The surface this binder covers is a mix of short helices and loops, with hydrophobic side chains lying among charged ones. It belongs to a cytochrome c domain-containing protein from Pseudomonadota, and the binder is an 83-residue miniprotein that lays three helices across it.

Target sequence: MSLKRMISIALSTGLVLGAASVSAEPTGQMLADTCAGCHGTDGKSTGPAAPSIAGMSAIYLVDSMNQFKSGERASTIMGRIAKGYTEEQYAAMGEVFAAVDIAYADQETDAAKVTVGAKVFEDSCEKCHDENGALADDDSGILAGQWLPYLQYSMEDFKSGAREMPKKMAKKVKKLDDAQIEATLHFFASQK

Starting binder: LTKEEEPALLAETAQSGFHNTPPPIYELFYEGAKKLTPENREKFANQLKKLVDDIYVEVLGKTPEDEKAYDKIQDFYDELLKL

Modelled complex:
Amino acid sequence: MSLKRMISIALSTGLVLGAASVSAEPTGQMLADTCAGCHGTDGKSTGPAAPSIAGMSAIYLVDSMNQFKSGERASTIMGRIAKGYTEEQYAAMGEVFAAVDIAYADQETDAAKVTVGAKVFEDSCEKCHDENGALADDDSGILAGQWLPYLQYSMEDFKSGAREMPKKMAKKVKKLDDAQIEATLHFFASQK
Amino acid sequence: LTKEEEPALLAETAQSGFHNTPPPIYELFYEGAKKLTPENREKFANQLKKLVDDIYVEVLGKTPEDEKAYDKIQDFYDELLKL
């Protein structure tokens, strides 16, 4: 190979190295770490009302962030936070949270409500919120061991229409009184 | 929860988020930022600085402790810009 060809190859190799350095984006873990102040390390919240997001479906998390960003889902602060990221960044952080284990909150619940709630869960909720609410689903979050204040706020948003309730869920919830709904939230919150 | 309890609880949660970010997460974040191009690091640091500014104006800034937490977080992101 002539000296002129070796010089040309060295210059082309330098250009390739420069192009490779431009492609470095924030990792999913770096993005997930920005959430740790409120949602805890790896999405394992210490409360009092910020939910654990550990183990939730990546699709569910991306859809939730888009709904906060658009205002389709009501929030106090998540709508402002969601506007600070791109959808590609939602996907990257969602994959990180989906890969960690579910977090169970250490919190007080009303034992009588838990007992009533277990029966209501079995009769009305179990088919969709399988594993006592621990199922990670693309269409719903993890409810098992979730912070009770978050569950209560979420149900208020569903009932008011600030968050759209799926038609199948609405049919089941319509048949329940407020005491039965509250008891079910204590059942989910009590899971360990 | 009642309407009166909801805003106070959510404000406490947001304040906790700014005060309680663990030091190990700052170190991991800093090491990750060294792997970015200078351009992408600047873009990302400015993205996060703006996010904190927007939150501070609307939620924080009520106490001297909130102001210290804001300054600490802003200083952290400014250090990323110097890498």

Every structure and verdict here reflects how a prediction model sees the interface, and none comes from the bench. Each design applies a pair of binder mutations to the incumbent, the best sequence so far, and they carry forward only if the design takes its place.

The first design changes Glu6 to Leu in helix 1 and Ala33 to Ile in helix 2. Glu6 rests against target Tyr153, while Ala33 grazes target Met30. According to the prediction, the pair makes the binder worse at holding the target. The model cannot place this variant reliably, so there are no new contacts to explain why.

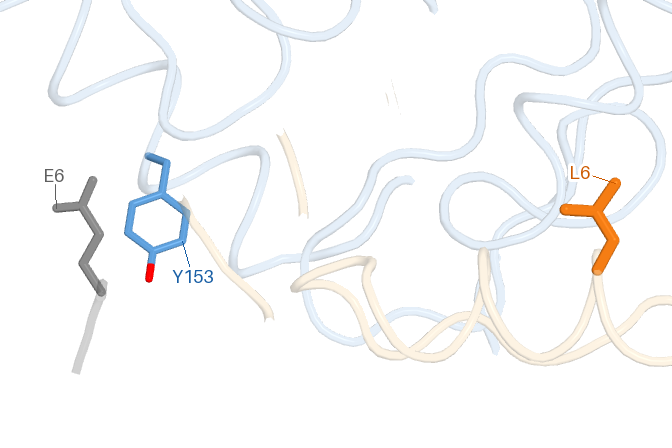
Glu6 to Leu, overlaid on the earlier pose, with the old side chain in gray, the new one in orange and target Tyr153 in blue. Dashes in these pictures mark polar contacts in a single prediction; the text follows the consensus of the predictions, so the two can differ.

In helix 3, the next design changes Phe44 to Ile and Ile55 to Trp. Phe44 sits against target Pro26, Met30 and Leu31, and Ile55 against target Ile77 and Ile81. Binding-wise, the variant is predicted to be impaired. Its placement is uncertain, but shrinking one hydrophobic side chain and enlarging another could spoil the fit at either patch.

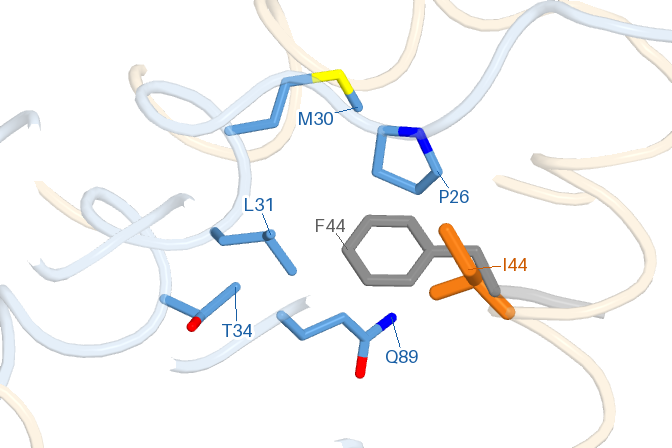
Phe44 to Ile, overlaid on the earlier pose, with target Pro26, Met30, Leu31 and Thr34.

Next come Leu1 to Met at the binder's N-terminus and Glu58 to Tyr in helix 3. Leu1 touches target Pro149, and Glu58 forms a salt bridge with target Arg80. In the model, the pair appears to boost binding greatly, and this design becomes the incumbent. Met1 keeps Pro149 and adds target Gln152, to which its backbone hydrogen-bonds. Tyr58 lies against Arg80 and hydrogen-bonds to it, a plausible match because aromatic rings sit well on arginine. Binder Lys3 also gains a backbone hydrogen bond to target Glu156 and a salt bridge with target Asp157, although some central packing is lost. Either mutation could be responsible.

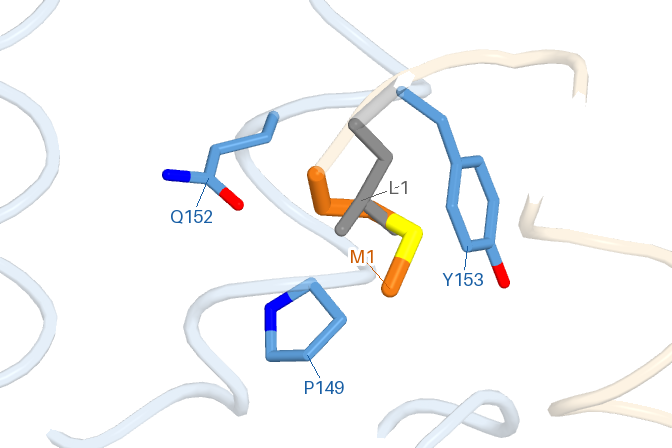
Leu1 to Met, with target Pro149, Gln152 and Tyr153.

On that background, helix 2 receives Ile25 to Val and Lys35 to Leu. Ile25 brushes target Asp33, Thr34 and Gly37, while Lys35 has no consistent partner. The computed result is much weaker binding. No dependable pose emerges, and such light original contacts do not explain so large a drop.

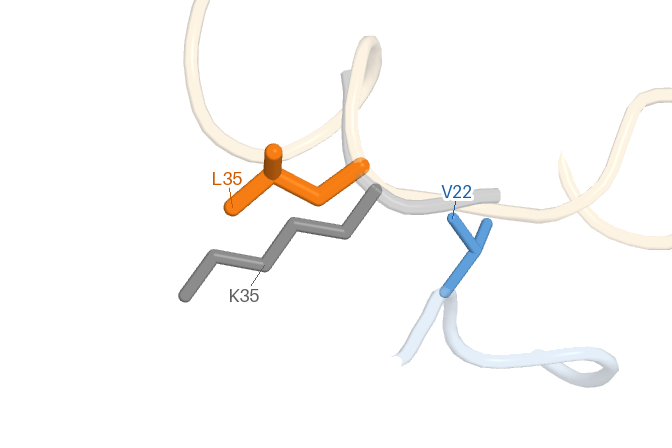
Lys35 to Leu, overlaid on the earlier pose, with target Val22.

Another design combines Glu6 to Asp with Phe29 to Ser. In the incumbent, Glu6 hydrogen-bonds to target Thr76 and leans on target Tyr153, while Phe29 in helix 2 covers target Asp33 and Thr34. Given these mutations, the model would expect diminished binding. Asp6 hydrogen-bonds to Tyr153 instead, Ser29 hardly reaches the target, and binder Met1 and Lys3 lose contacts. The missing ring and the shorter acid may both contribute.

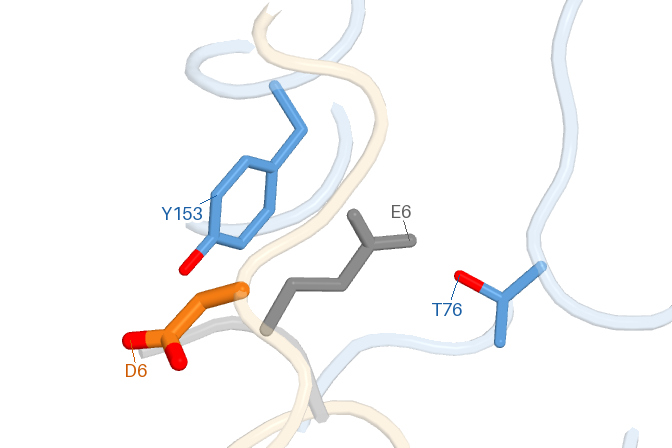
Glu6 to Asp, with target Thr76 and Tyr153.

Leu36 to Arg, in the loop after helix 2, comes with Lys50 to Gln in helix 3. Leu36 nestles against target Glu25 and Pro26, and Lys50 touches target Gly84 and hydrogen-bonds to the backbone of target Arg80. The prediction is that the binder becomes far worse at holding the target. Its position is unresolved, though a charged group may be a poor substitute for leucine's nonpolar fit against proline.

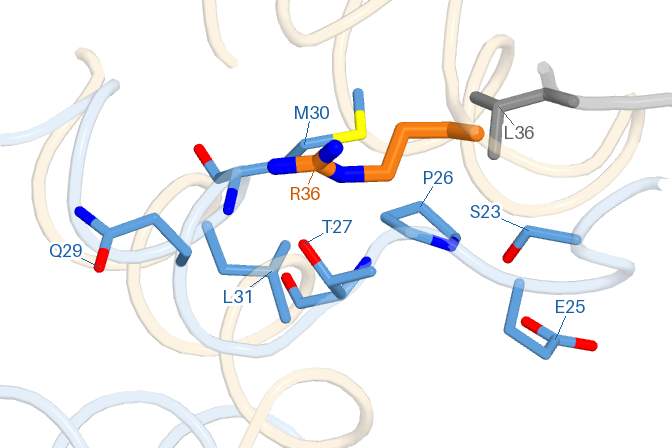
Leu36 to Arg, overlaid on the earlier pose, with target residues including Glu25, Pro26 and Met30.

The following design changes Gly32 to Ala in helix 2 and Leu51 to Ile in helix 3. Gly32 skims target Met30, and Leu51 contacts target Thr34 and Ile81. In terms of predicted binding, the variant is impaired. Ala32 now meets Met30 properly and Ile51 trades Thr34 for target Tyr85, but binder Glu6 and Lys50 lose their hydrogen bonds. Small changes in shape may be nudging the helices out of position.

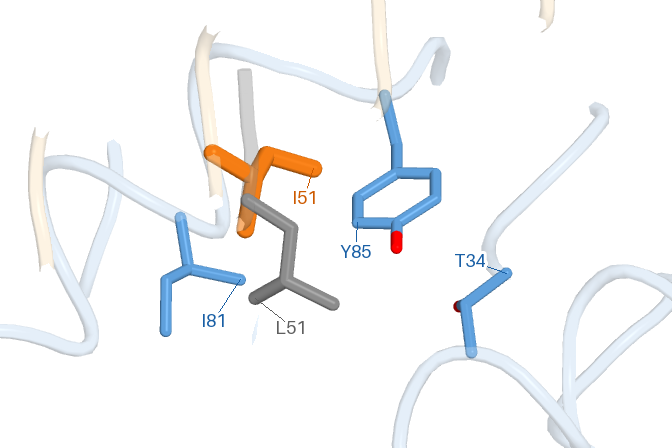
Leu51 to Ile, with target Thr34, Ile81 and Tyr85.

Thr13 to Ile in helix 1 is paired with Thr37 to Phe in the loop before helix 3. Thr13 fits against target Cys38 and Gly47 and hydrogen-bonds to the target backbone at Gly47 and Ala49, while Thr37 touches target Ala24. Per the computation, the pair appears to compromise binding severely. The model offers no trustworthy arrangement, but isoleucine lacks threonine's hydroxyl, so lost hydrogen bonding is a likely factor.

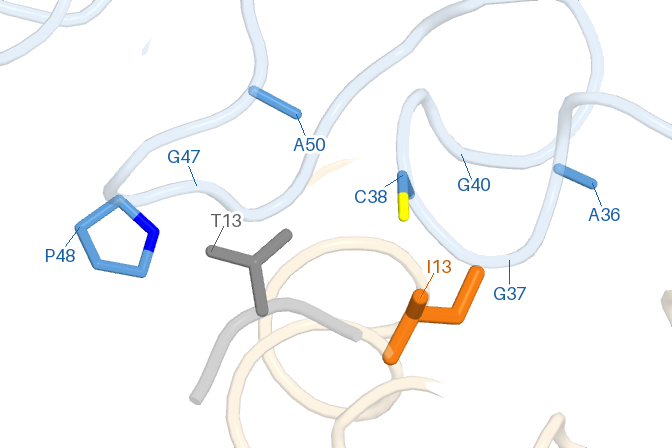
Thr13 to Ile, overlaid on the earlier pose, with target residues including Cys38, Gly47 and Ala50.

In the binder's loops, the next mutations are Pro22 to Asn and Leu36 to Trp. Pro22 only just reaches target Thr41, and Leu36 lies on target Glu25 and Pro26. Computed for this pair: far weaker binding. Asn22 has no lasting contact, while Trp36 keeps leucine's partners and spreads onto target Ala24 and Met30. Binder Phe44 loses Met30, so the big ring may compete with existing packing. Removing proline could also loosen its loop.

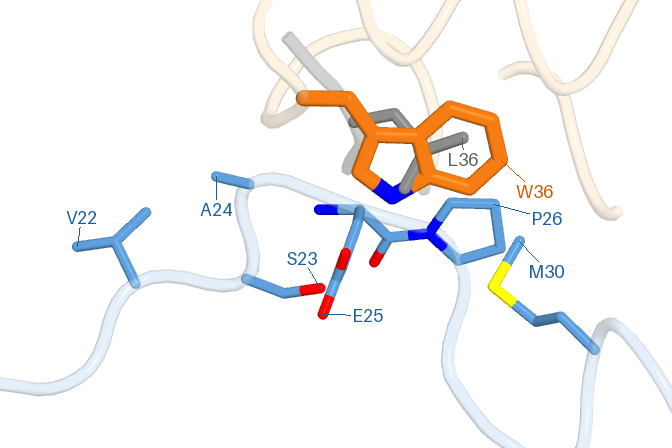
Leu36 to Trp, with target residues including Ala24, Glu25, Pro26 and Met30.

Then come Thr37 to Ser and Tyr58 to Gln. Thr37 contacts target Ala24, and Tyr58 holds target Arg80 through packing and a hydrogen bond. With these mutations, the model would expect sharply diminished binding. Ser37 merely grazes the target, and Gln58 touches target Ile77 and Arg80 without the hydrogen bond. That fits a useful role for tyrosine, though threonine's lost methyl group may matter too.

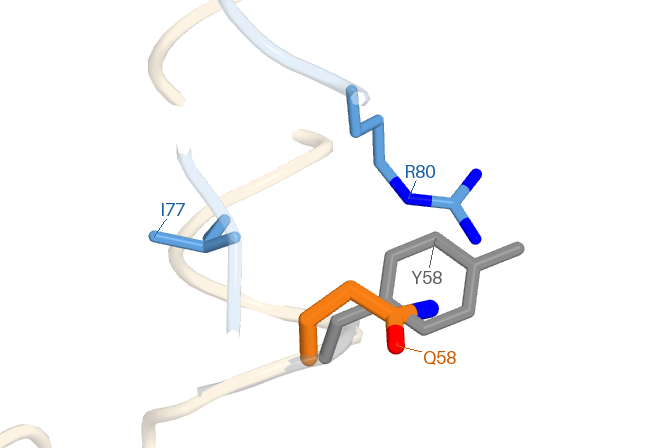
Tyr58 to Gln, with target Ile77 and Arg80.

The next design changes Leu10 to Thr and Leu36 to Ser. Leu10, in helix 1, sits against target Ala49 and Thr76, and Leu36 against target Glu25 and Pro26. According to the prediction, this makes the binder much worse at holding the target. No clear binding mode results. Both replacements are smaller and more polar, so they probably give up hydrophobic contact.

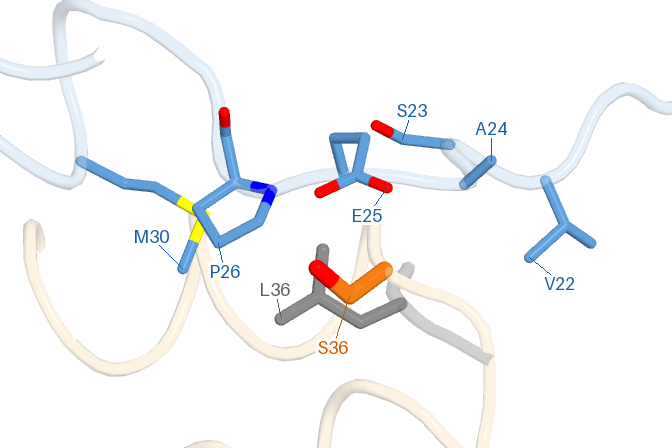
Leu36 to Ser, overlaid on the earlier pose, with target residues including Glu25 and Pro26.

Glu6 to Met arrives with Thr37 to His. Glu6 engages target Thr76 and Tyr153, and Thr37 rests on target Ala24. Binding-wise, the modelled variant is impaired. Met6 contacts target Ala49, Pro149 and Tyr153 but lacks the hydrogen bond to Thr76. His37 scarcely meets Ala24, and binder Lys3 loses its bond to target Glu156. The extra nonpolar contact apparently does not cover these losses.

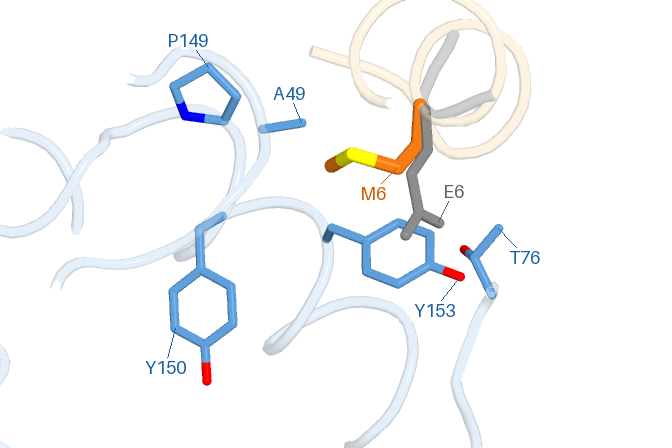
Glu6 to Met, with target Ala49, Thr76, Pro149, Tyr150 and Tyr153.

Another pairing is Leu28 to Pro and Leu36 to Tyr. Leu28, in helix 2, lightly touches target Asp33, while Leu36 covers target Glu25 and Pro26. In the model, these mutations appear to compromise binding badly. The pose is too uncertain to read, but proline could disrupt the helix, and tyrosine may fit poorly in leucine's place.

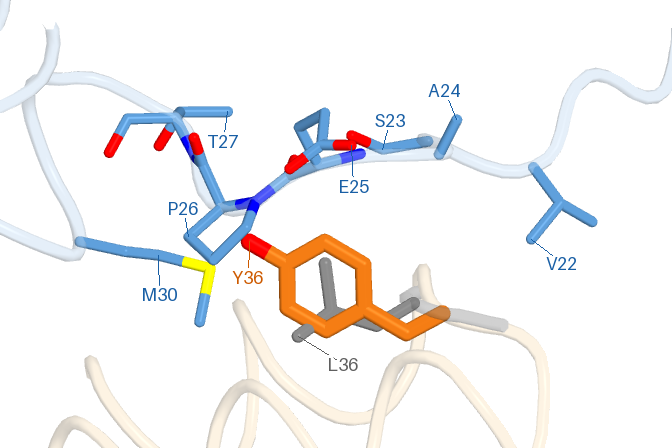
Leu36 to Tyr, overlaid on the earlier pose, with target residues including Glu25, Pro26 and Met30.

Leu9 to Tyr in helix 1 is tested alongside Tyr58 to Ser. Leu9 leans on target Pro48, and Tyr58 on target Arg80. The computation gives much weaker binding. Tyr9 still meets Pro48, but Ser58 has no stable contact, and binder Met1, Lys3 and Thr13 lose hydrogen bonds. Removing the ring from Arg80 is again a suspect, and the larger residue at position 9 may disturb helix 1.

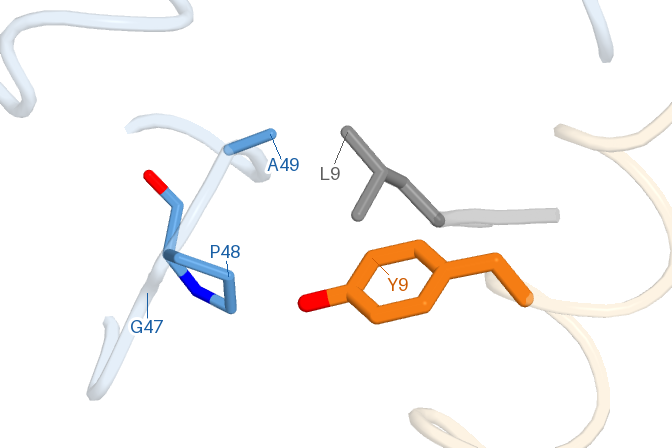
Leu9 to Tyr, with the old binder overlaid on the new pose, beside target Gly47, Pro48 and Ala49.

Helix 3 now takes Asn40 to Gln and Leu51 to Ile. Asn40 hydrogen-bonds to the backbone of target Ala24, and Leu51 contacts target Thr34 and Ile81. Given this pair, the model would expect greatly diminished binding. Gln40 touches Ala24 without the hydrogen bond, Ile51 moves to target Tyr85, and binder Leu36 comes away from target Glu25 and Pro26. The longer amide may unsettle the neighbouring loop, though Ile51 could share the blame.

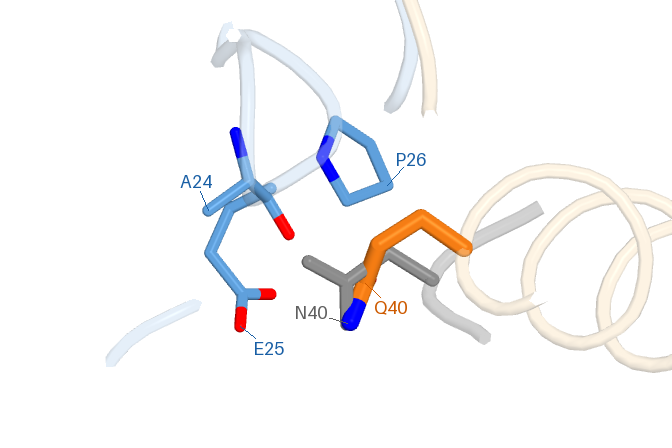
Asn40 to Gln, with target Ala24, Glu25 and Pro26.

In helix 2, the next design changes Pro24 to Glu and Leu28 to Arg. Pro24 has no regular contact with the target, and Leu28 just brushes target Asp33. By the prediction, the binder becomes far better at holding the target, making this the new incumbent. Arg28 forms salt bridges with target Asp33 and Asp42, binder Ile25 settles onto target Asp33 and Ala36, and binder Glu12 reaches target Pro48. A positive charge facing an acidic patch is the likely explanation. Glu24 stays off the target, but removing proline might help the helix, so the credit cannot be divided.

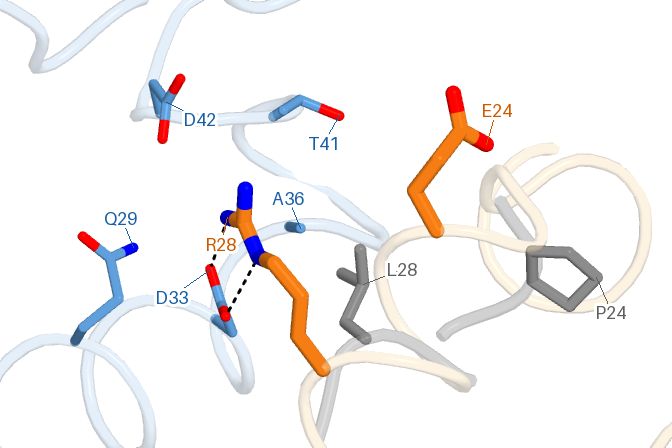
Leu28 to Arg and Pro24 to Glu, with target Gln29, Asp33, Ala36, Thr41 and Asp42.

From there, a design changes Met1 to Ser and Glu12 to Val. Met1 touches target Pro149 and bonds through its backbone to target Gln152, while Glu12 in helix 1 rests on target Pro48. As for binding, the variant is predicted to be heavily impaired. Neither new residue keeps a steady contact, the binder shifts, and its Lys3 and Glu6 lose their hold on target Glu156, Asp157 and Tyr153. The longer side chains may have helped secure this end of the binder.

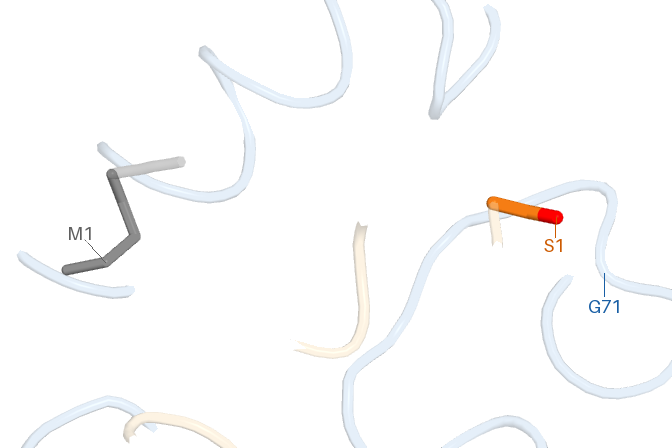
Met1 to Ser, with the old binder overlaid on the new pose, and target Gly71.

Ser16 to Lys in helix 1 is combined with Leu51 to Asn. Ser16 makes only glancing contact with target Gly37, and Leu51 lies against target Thr34 and Ile81. Per the model, the pair appears to boost binding, and the design becomes the incumbent. Lys16 hydrogen-bonds to the target backbone at Thr46 and Gly47, while Asn51 keeps Ile81 and hydrogen-bonds to target Tyr85. Lysine's reach and asparagine's amide seem together to outweigh the loss of binder Gln47's hydrogen bonds and of the salt bridge from binder Arg28 to target Asp42.

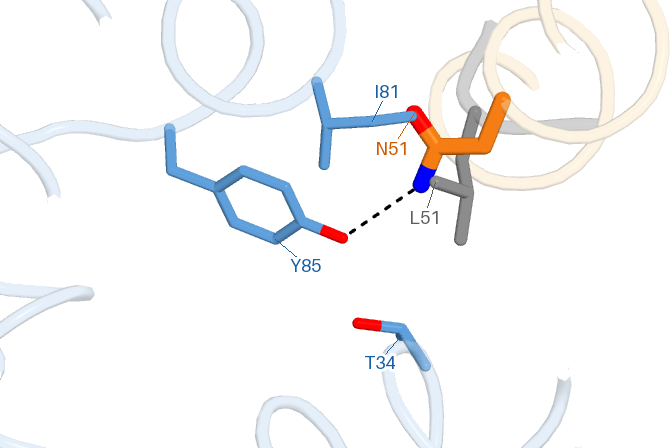
Leu51 to Asn, with target Thr34, Ile81 and Tyr85.

That design is the best overall, with a confidently modelled interface and far better predicted binding than the start. It carries Leu1 to Met, Ser16 to Lys, Pro24 to Glu, Leu28 to Arg, Leu51 to Asn and Glu58 to Tyr.

Final binder: MTKEEEPALLAETAQKGFHNTPPEIYERFYEGAKKLTPENREKFANQLKKNVDDIYVYVLGKTPEDEKAYDKIQDFYDELLKL

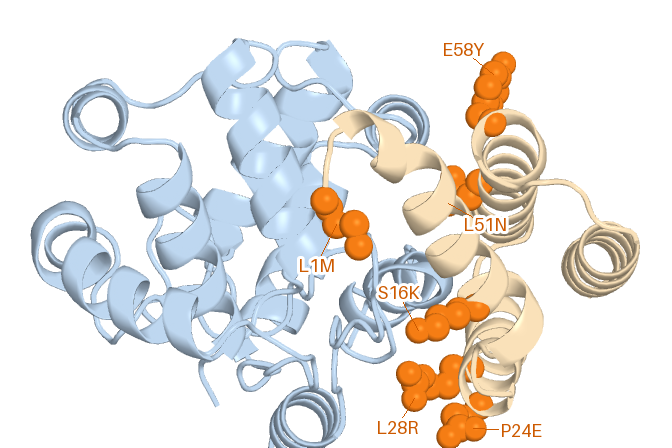
The final complex, with the target in pale blue, the binder in pale orange and the side chains that differ from the start as orange spheres.

So what does this target want? Mutations always come in pairs here, so preferences at single positions are inferences. The predictions favor a hydrophobic centre, with binder Phe29, Leu36 and Phe44 covering target Pro26, Met30 and Thr34. Toward the N-terminus, they favor Met1 against target Pro149 and Gln152, Glu6 beside target Tyr153, Lys3 facing target Asp157, and leucines at 9 and 10 on the target loop around Pro48 and Ala49.

Around that packing, the predictions favor polar side chains with specific partners: a positive charge at 28 for target Asp33, a small amide at 51 for target Tyr85, and a hydrogen-bonding aromatic ring at 58 for target Arg80. Binder Thr13, Lys16 and Asn40 supply hydrogen bonds to the backbone of the target's loops.

They disfavor designs that trim positions 1, 29 or 58 to serine, put proline at 28 or isoleucine at 51, or replace Glu6 or Thr37. Every design that replaces Leu36, whether with a charged, small or aromatic residue, is predicted to bind far worse, even when the new side chain touches more of the target. What the predictions favor is a side chain that suits its partner while leaving the surrounding interface largely in place.